Biochemist: The target is repeat 2 of Stf, the side tail fibre of bacteriophage lambda: MPTNYKVLGQSNPAATTATTLYTVPSATQAVVSTIVIANLTSTSATFRIAVRVAGATLANSQYVAYDITVGASDSTALTLGVTLGATDVITVYASTANLTFTAFGSEIS

The starting minibinder is: SNNNEEFKSLSPREQLKIVYKQLKRQLKQLKPQMKKTKHSDIKKYRRLKRQYDQLQAIKDAIEEQLS

A model of the two together, with the target as the first chain:
Amino acid sequence: MPTNYKVLGQSNPAATTATTLYTVPSATQAVVSTIVIANLTSTSATFRIAVRVAGATLANSQYVAYDITVGASDSTALTLGVTLGATDVITVYASTANLTFTAFGSEIS
Amino acid sequence: SNNNEEFKSLSPREQLKIVYKQLKRQLKQLKPQMKKTKHSDIKKYRRLKRQYDQLQAIKDAIEEQLS
């Protein structure tokens, strides 16, 4: 179990709007354990998750999930186990405003 | 949707407590769907069971951190 397990970020992005979920603080490494994507509505939606090294401009090569479906009243958990360095950014996108993203993990500084 | 500014201002411990309650509600909703499919749709049951187990593991990790 990682030391100092916590919420790294939570977001309910506007439809079709790339939105920052989490930025790794300066002088910090982050272990991203899991991202939970929850759809609390009756309409299915799709999501994208990008890992932007040093906050580089969003580009197709950064996606770890692209247009993946979360069904009505359903949720999905993505177990990642990735280590990110300072200023790296997790960016999320949803086809509708109906998805909540929560990242869990720990920070080592 | 939650108030992002209000949530961000909370301590890590308070953020975990809020998400913990959200996970408990999600697990509570998921369990009857699993029971419904166990005998009628084994593929859907297995998918829902994986989701349940993943969310349960997160819930357990939060409980350990908060203890």

How does it sit?

Structural biologist: Mainly, helices 2 and 3 lie across the target's strands. Binder V19, L55 and I58 cover a patch formed by target V7, T34, V36, T102 and F104, while F7 reaches in from helix 1. All structures are models, and computation rather than measurement decides whether a substitution helps, harms or preserves binding.

Biochemist: What does I62T do in the binder?

Structural biologist: Predicted binding is essentially unchanged, so the starting design remains our baseline, the best so far. Either side chain in this helix 3 position only grazes target Y5 and F104, although binder L23 now contacts F104.

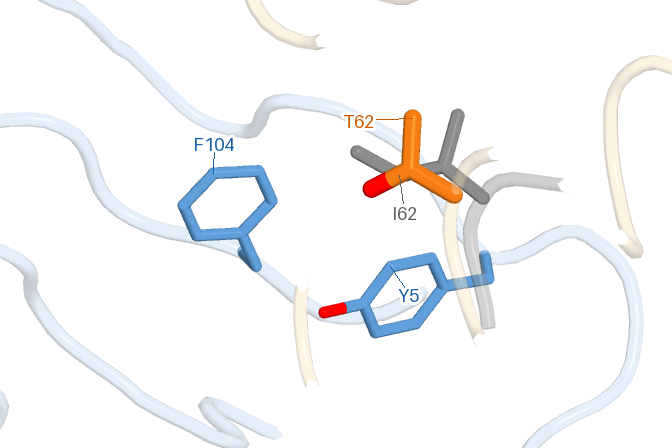
I62T beside target Y5 and F104, with the old side chain gray, the new one orange and target residues blue. Here and below, any dashes link polar atoms that lie close in one sampled model; the text goes by what most predictions agree on, which may be fewer bonds.

Biochemist: And F7T?

Structural biologist: Predicted affinity decreases sharply, and no reliable bound arrangement emerges. The phenylalanine rests against target V7 and Q10, and threonine is probably too short to replace it.

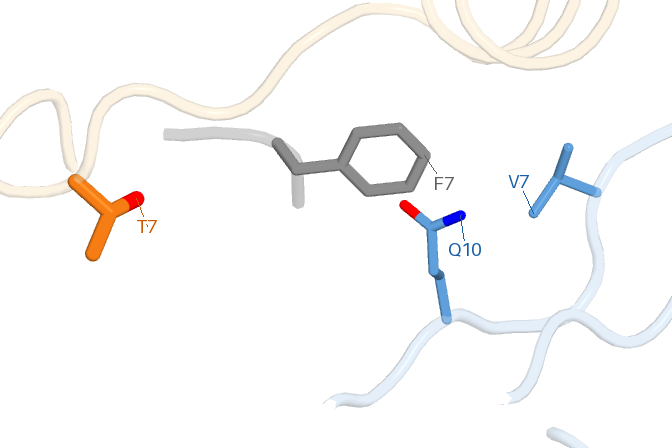
F7T overlaid on the baseline pose, with target V7 and Q10.

Biochemist: What about S1N+L55P?

Structural biologist: Predicted binding is much weaker, with no dependable pose. Binder S1 touched target N12, and L55 covered target V36. Proline could disrupt helix 3, though the effects aren't separated here.

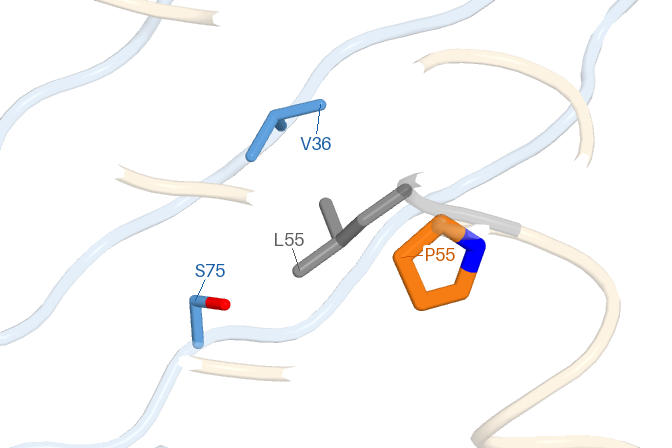
L55P with target V36 and S75.

Biochemist: How does L55Y+Q65I fare?

Structural biologist: Predicted affinity decreases steeply, and the binder's placement is uncertain. Tyrosine may crowd target V36, while isoleucine cannot make the glutamine's hydrogen bond to the backbone of target Y5. Either could matter.

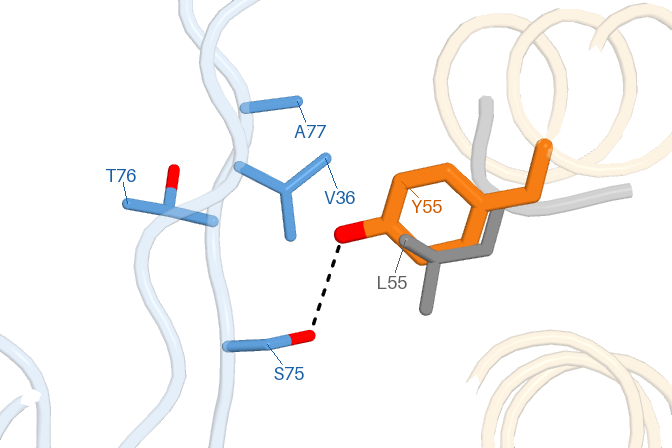
L55Y with target V36, S75, T76 and A77.

Biochemist: And L55K alone?

Structural biologist: It gives far weaker predicted binding and no trustworthy complex. Burying a charge against target V36 would be costly, which suggests this position suits a nonpolar side chain.

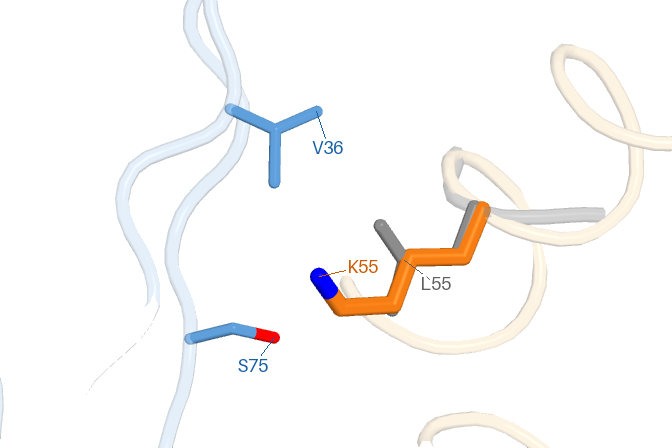
L55K superimposed on the baseline pose, near target V36 and S75.

Biochemist: What happens with V19M?

Structural biologist: Predicted affinity increases, making this the baseline. On helix 2, methionine gives up valine's contact with target V7 but keeps T102 and F104. Binder L16 now reaches F104, and binder Q26 hydrogen-bonds to target S75, while binder Q22 loses its bond to target Q10. The longer, flexible side chain may let the helix settle more favorably.

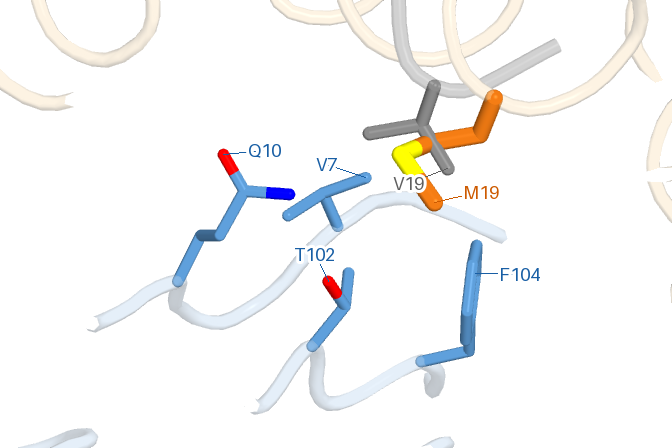
V19M among target V7, Q10, T102 and F104.

Biochemist: What does Q33F bring?

Structural biologist: A large decrease in predicted affinity, without a convincing pose. This helix 2 glutamine had no consistent contact with the target, so the contacts don't explain it.

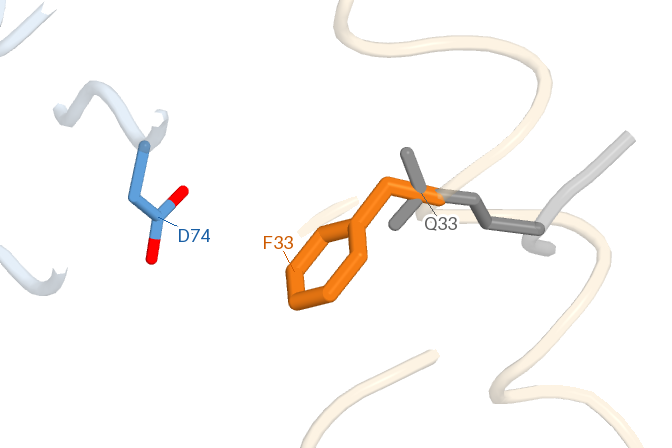
Q33F and target D74.

Biochemist: How about N4S+Q22H+Q51K?

Structural biologist: Predicted binding is much weaker, and the docking is unresolved. Binder N4 and Q22 only brushed the target, but Q51 hydrogen-bonded to target D74 and the S75 backbone. Lysine may disturb that arrangement, though no substitution can be singled out.

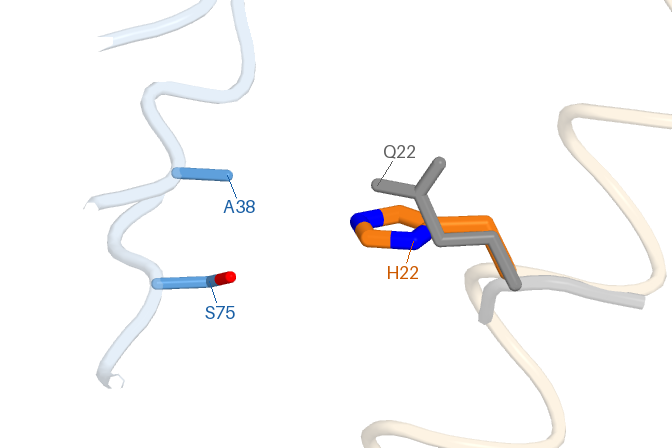
Q22H overlaid on the baseline pose, with target A38 and S75.

Biochemist: And Q15F+Q22I+I58F?

Structural biologist: Here too predicted affinity decreases greatly, leaving no credible pose. Binder Q15 lay against target V7, Q22 skimmed target A38, and I58 fitted against target T34 and F104. Either new ring might crowd the interface.

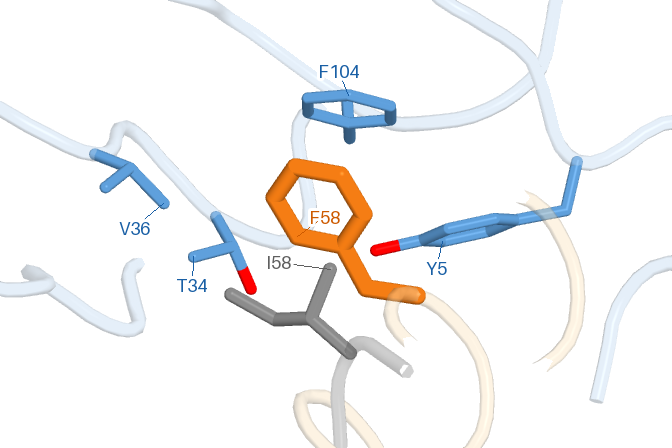
I58F with target Y5, T34, V36 and F104.

Biochemist: What is the effect of L16D?

Structural biologist: Far weaker predicted binding, with no secure placement. This helix 2 leucine nestles against target Y5, K6 and F104. Aspartate presumably sacrifices nonpolar packing that the nearby lysine's charge cannot make up for.

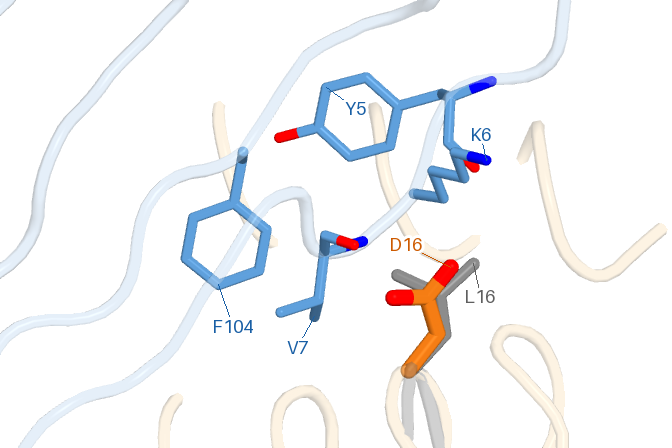
L16D superimposed on the baseline pose, with target Y5, K6, V7 and F104.

Biochemist: What about Q26M+L30K+A61E?

Structural biologist: Predicted binding is much stronger, and all three enter the baseline. Binder M26 loses glutamine's hydrogen bond to target S75 but packs against both S75 and V36. Where L30 had no lasting contact, K30 forms a salt bridge with target D74 and bonds to the S75 backbone. Binder Q51 switches from those partners to target T76, and E61 rests on target Y5 as alanine did. Added packing and charge pairing plausibly help, but the credit is shared.

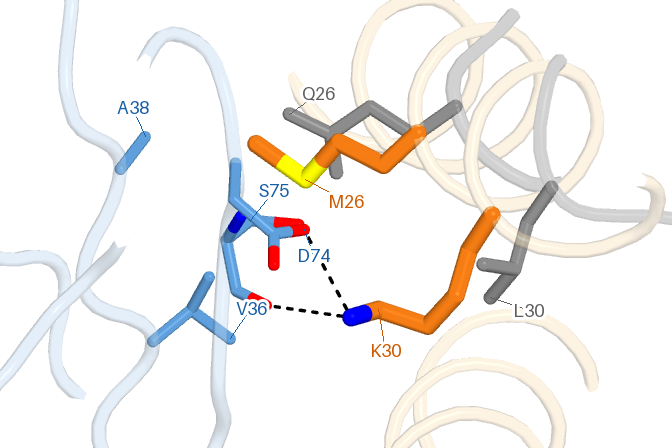
Q26M+L30K with target V36, A38, D74 and S75.

Biochemist: And then M26Y+K30R+Q33N?

Structural biologist: Predicted affinity decreases drastically, and the pose becomes unreliable. Tyrosine may not fit methionine's space by target V36, and arginine keeps the charge but may miss lysine's geometry at target D74. Binder Q33 only grazed D74, yet its replacement could contribute too.

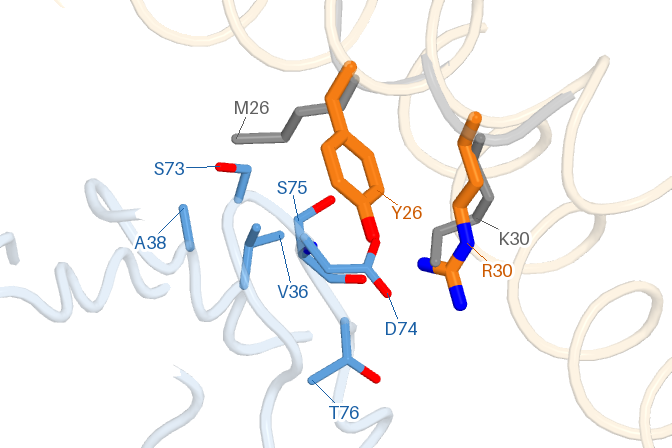
M26Y+K30R overlaid on the baseline pose, with target V36, A38 and S73 through T76.

Biochemist: How does S1D+K28R+Q54R compare?

Structural biologist: Predicted affinity holds about level, so the baseline stays. Binder positions 1 and 28 make no persistent target contact before or after. R54 still packs against target A77, trading glutamine's hydrogen bond to target T79 for one to the A77 backbone, apparently an even exchange.

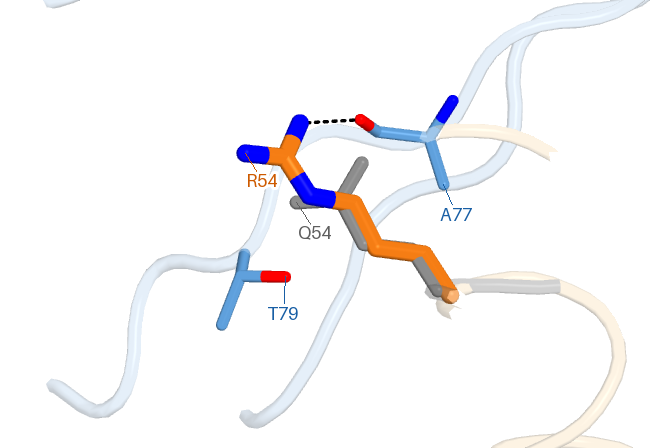
Q54R beside target A77 and T79.

Biochemist: What comes of Q51E+E61R?

Structural biologist: Stronger predicted binding, and both are carried forward. Binder E51 keeps the hydrogen bond to target T76 and adds packing there, despite sitting near the like charge of target D74. R61 stays against target Y5, and binder I62 gains packing on target F104. Closer packing may outweigh the repulsion, though neither substitution is isolated.

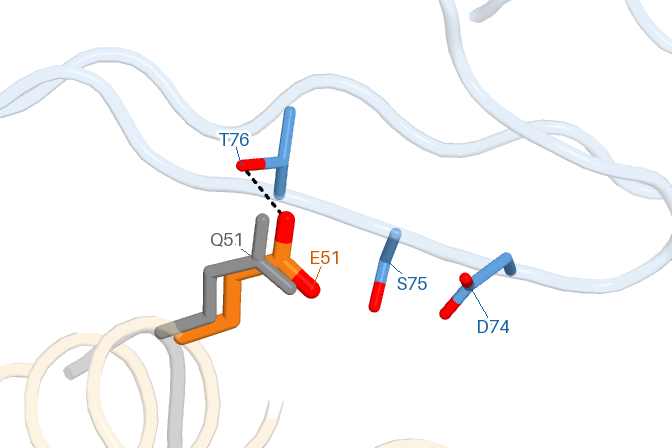
Q51E with target D74, S75 and T76.

Biochemist: And E51L+I58L+Q65M?

Structural biologist: Predicted binding is far weaker. Binder L51 escapes the repulsion and packs on target T76 and A77, but loses the T76 hydrogen bond. M65 loses the bonds to the target backbone at T3 and Y5. L58 adds target Y5 to its contacts and binder Q29 bonds to the target S73 backbone, yet binder Q54, L55 and I62 each lose packing. The lost bonds and altered fit probably outweigh the gains.

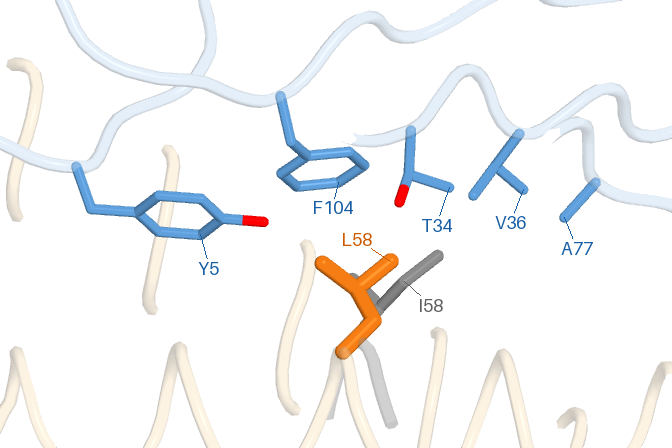
I58L among target Y5, T34, V36, A77 and F104.

Biochemist: What about L55I+I58V+I62V?

Structural biologist: Predicted affinity increases, and this becomes the baseline. Binder I55 contacts target S75 instead of V36. V58 retains target T34 and F104, and V62 retains target Y5 and F104. These compact, branched side chains may seat helix 3 better, but the contacts don't show which matters.

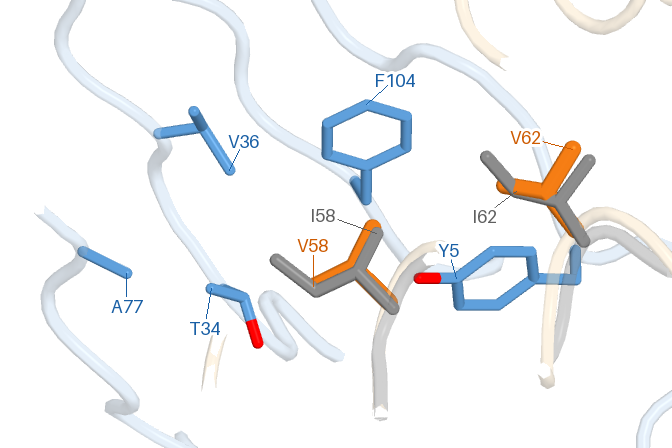
I58V+I62V with target Y5, T34, V36, A77 and F104.

Biochemist: And Q15R?

Structural biologist: It makes predicted binding much weaker. Arginine packs against target V7 as glutamine did, and binder Q29 gains a bond to the target S73 backbone, so the contacts offer no clear explanation.

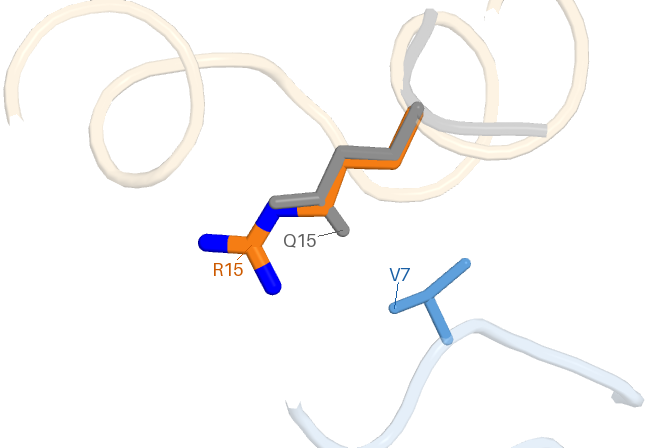
Q15R beside target V7.

Biochemist: Which design is best overall?

Structural biologist: The one carrying V19M+Q26M+L30K+Q51E+L55I+I58V+A61R+I62V, with a confidently modelled interface and far stronger predicted binding than the start: SNNNEEFKSLSPREQLKIMYKQLKRMLKQKKPQMKKTKHSDIKKYRRLKREYDQIQAVKDRVEEQLS

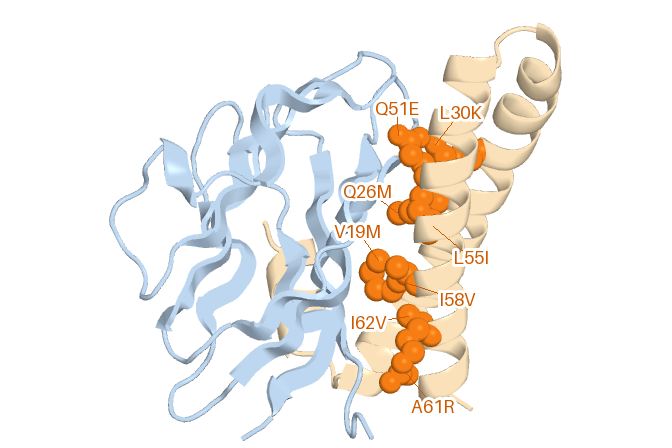
The final complex, with the target pale blue, the binder pale orange and side chains that differ from the start as orange spheres.

Biochemist: So what does this target want from a binder?

Structural biologist: The predictions favor nonpolar cover over the target's strands: binder F7 at target V7 and Q10, L16 and M19 around target F104, and M26 at target V36. On helix 3 they favor modest aliphatic side chains, I55, V58 and V62. Around that core, they favor binder K30 paired with target D74, hydrogen bonds from E51 to target T76 and from Q65 to the target Y5 backbone, and keeping Q15 against target V7. Binder positions 54 and 61 appear more tolerant.

They argue against charge at binder positions 16 and 55, threonine at 7, arginine at 15 and phenylalanine at 33. Proline at 55 and aromatic rings at 26, 55 or 58 also look risky, although those appear only alongside other substitutions.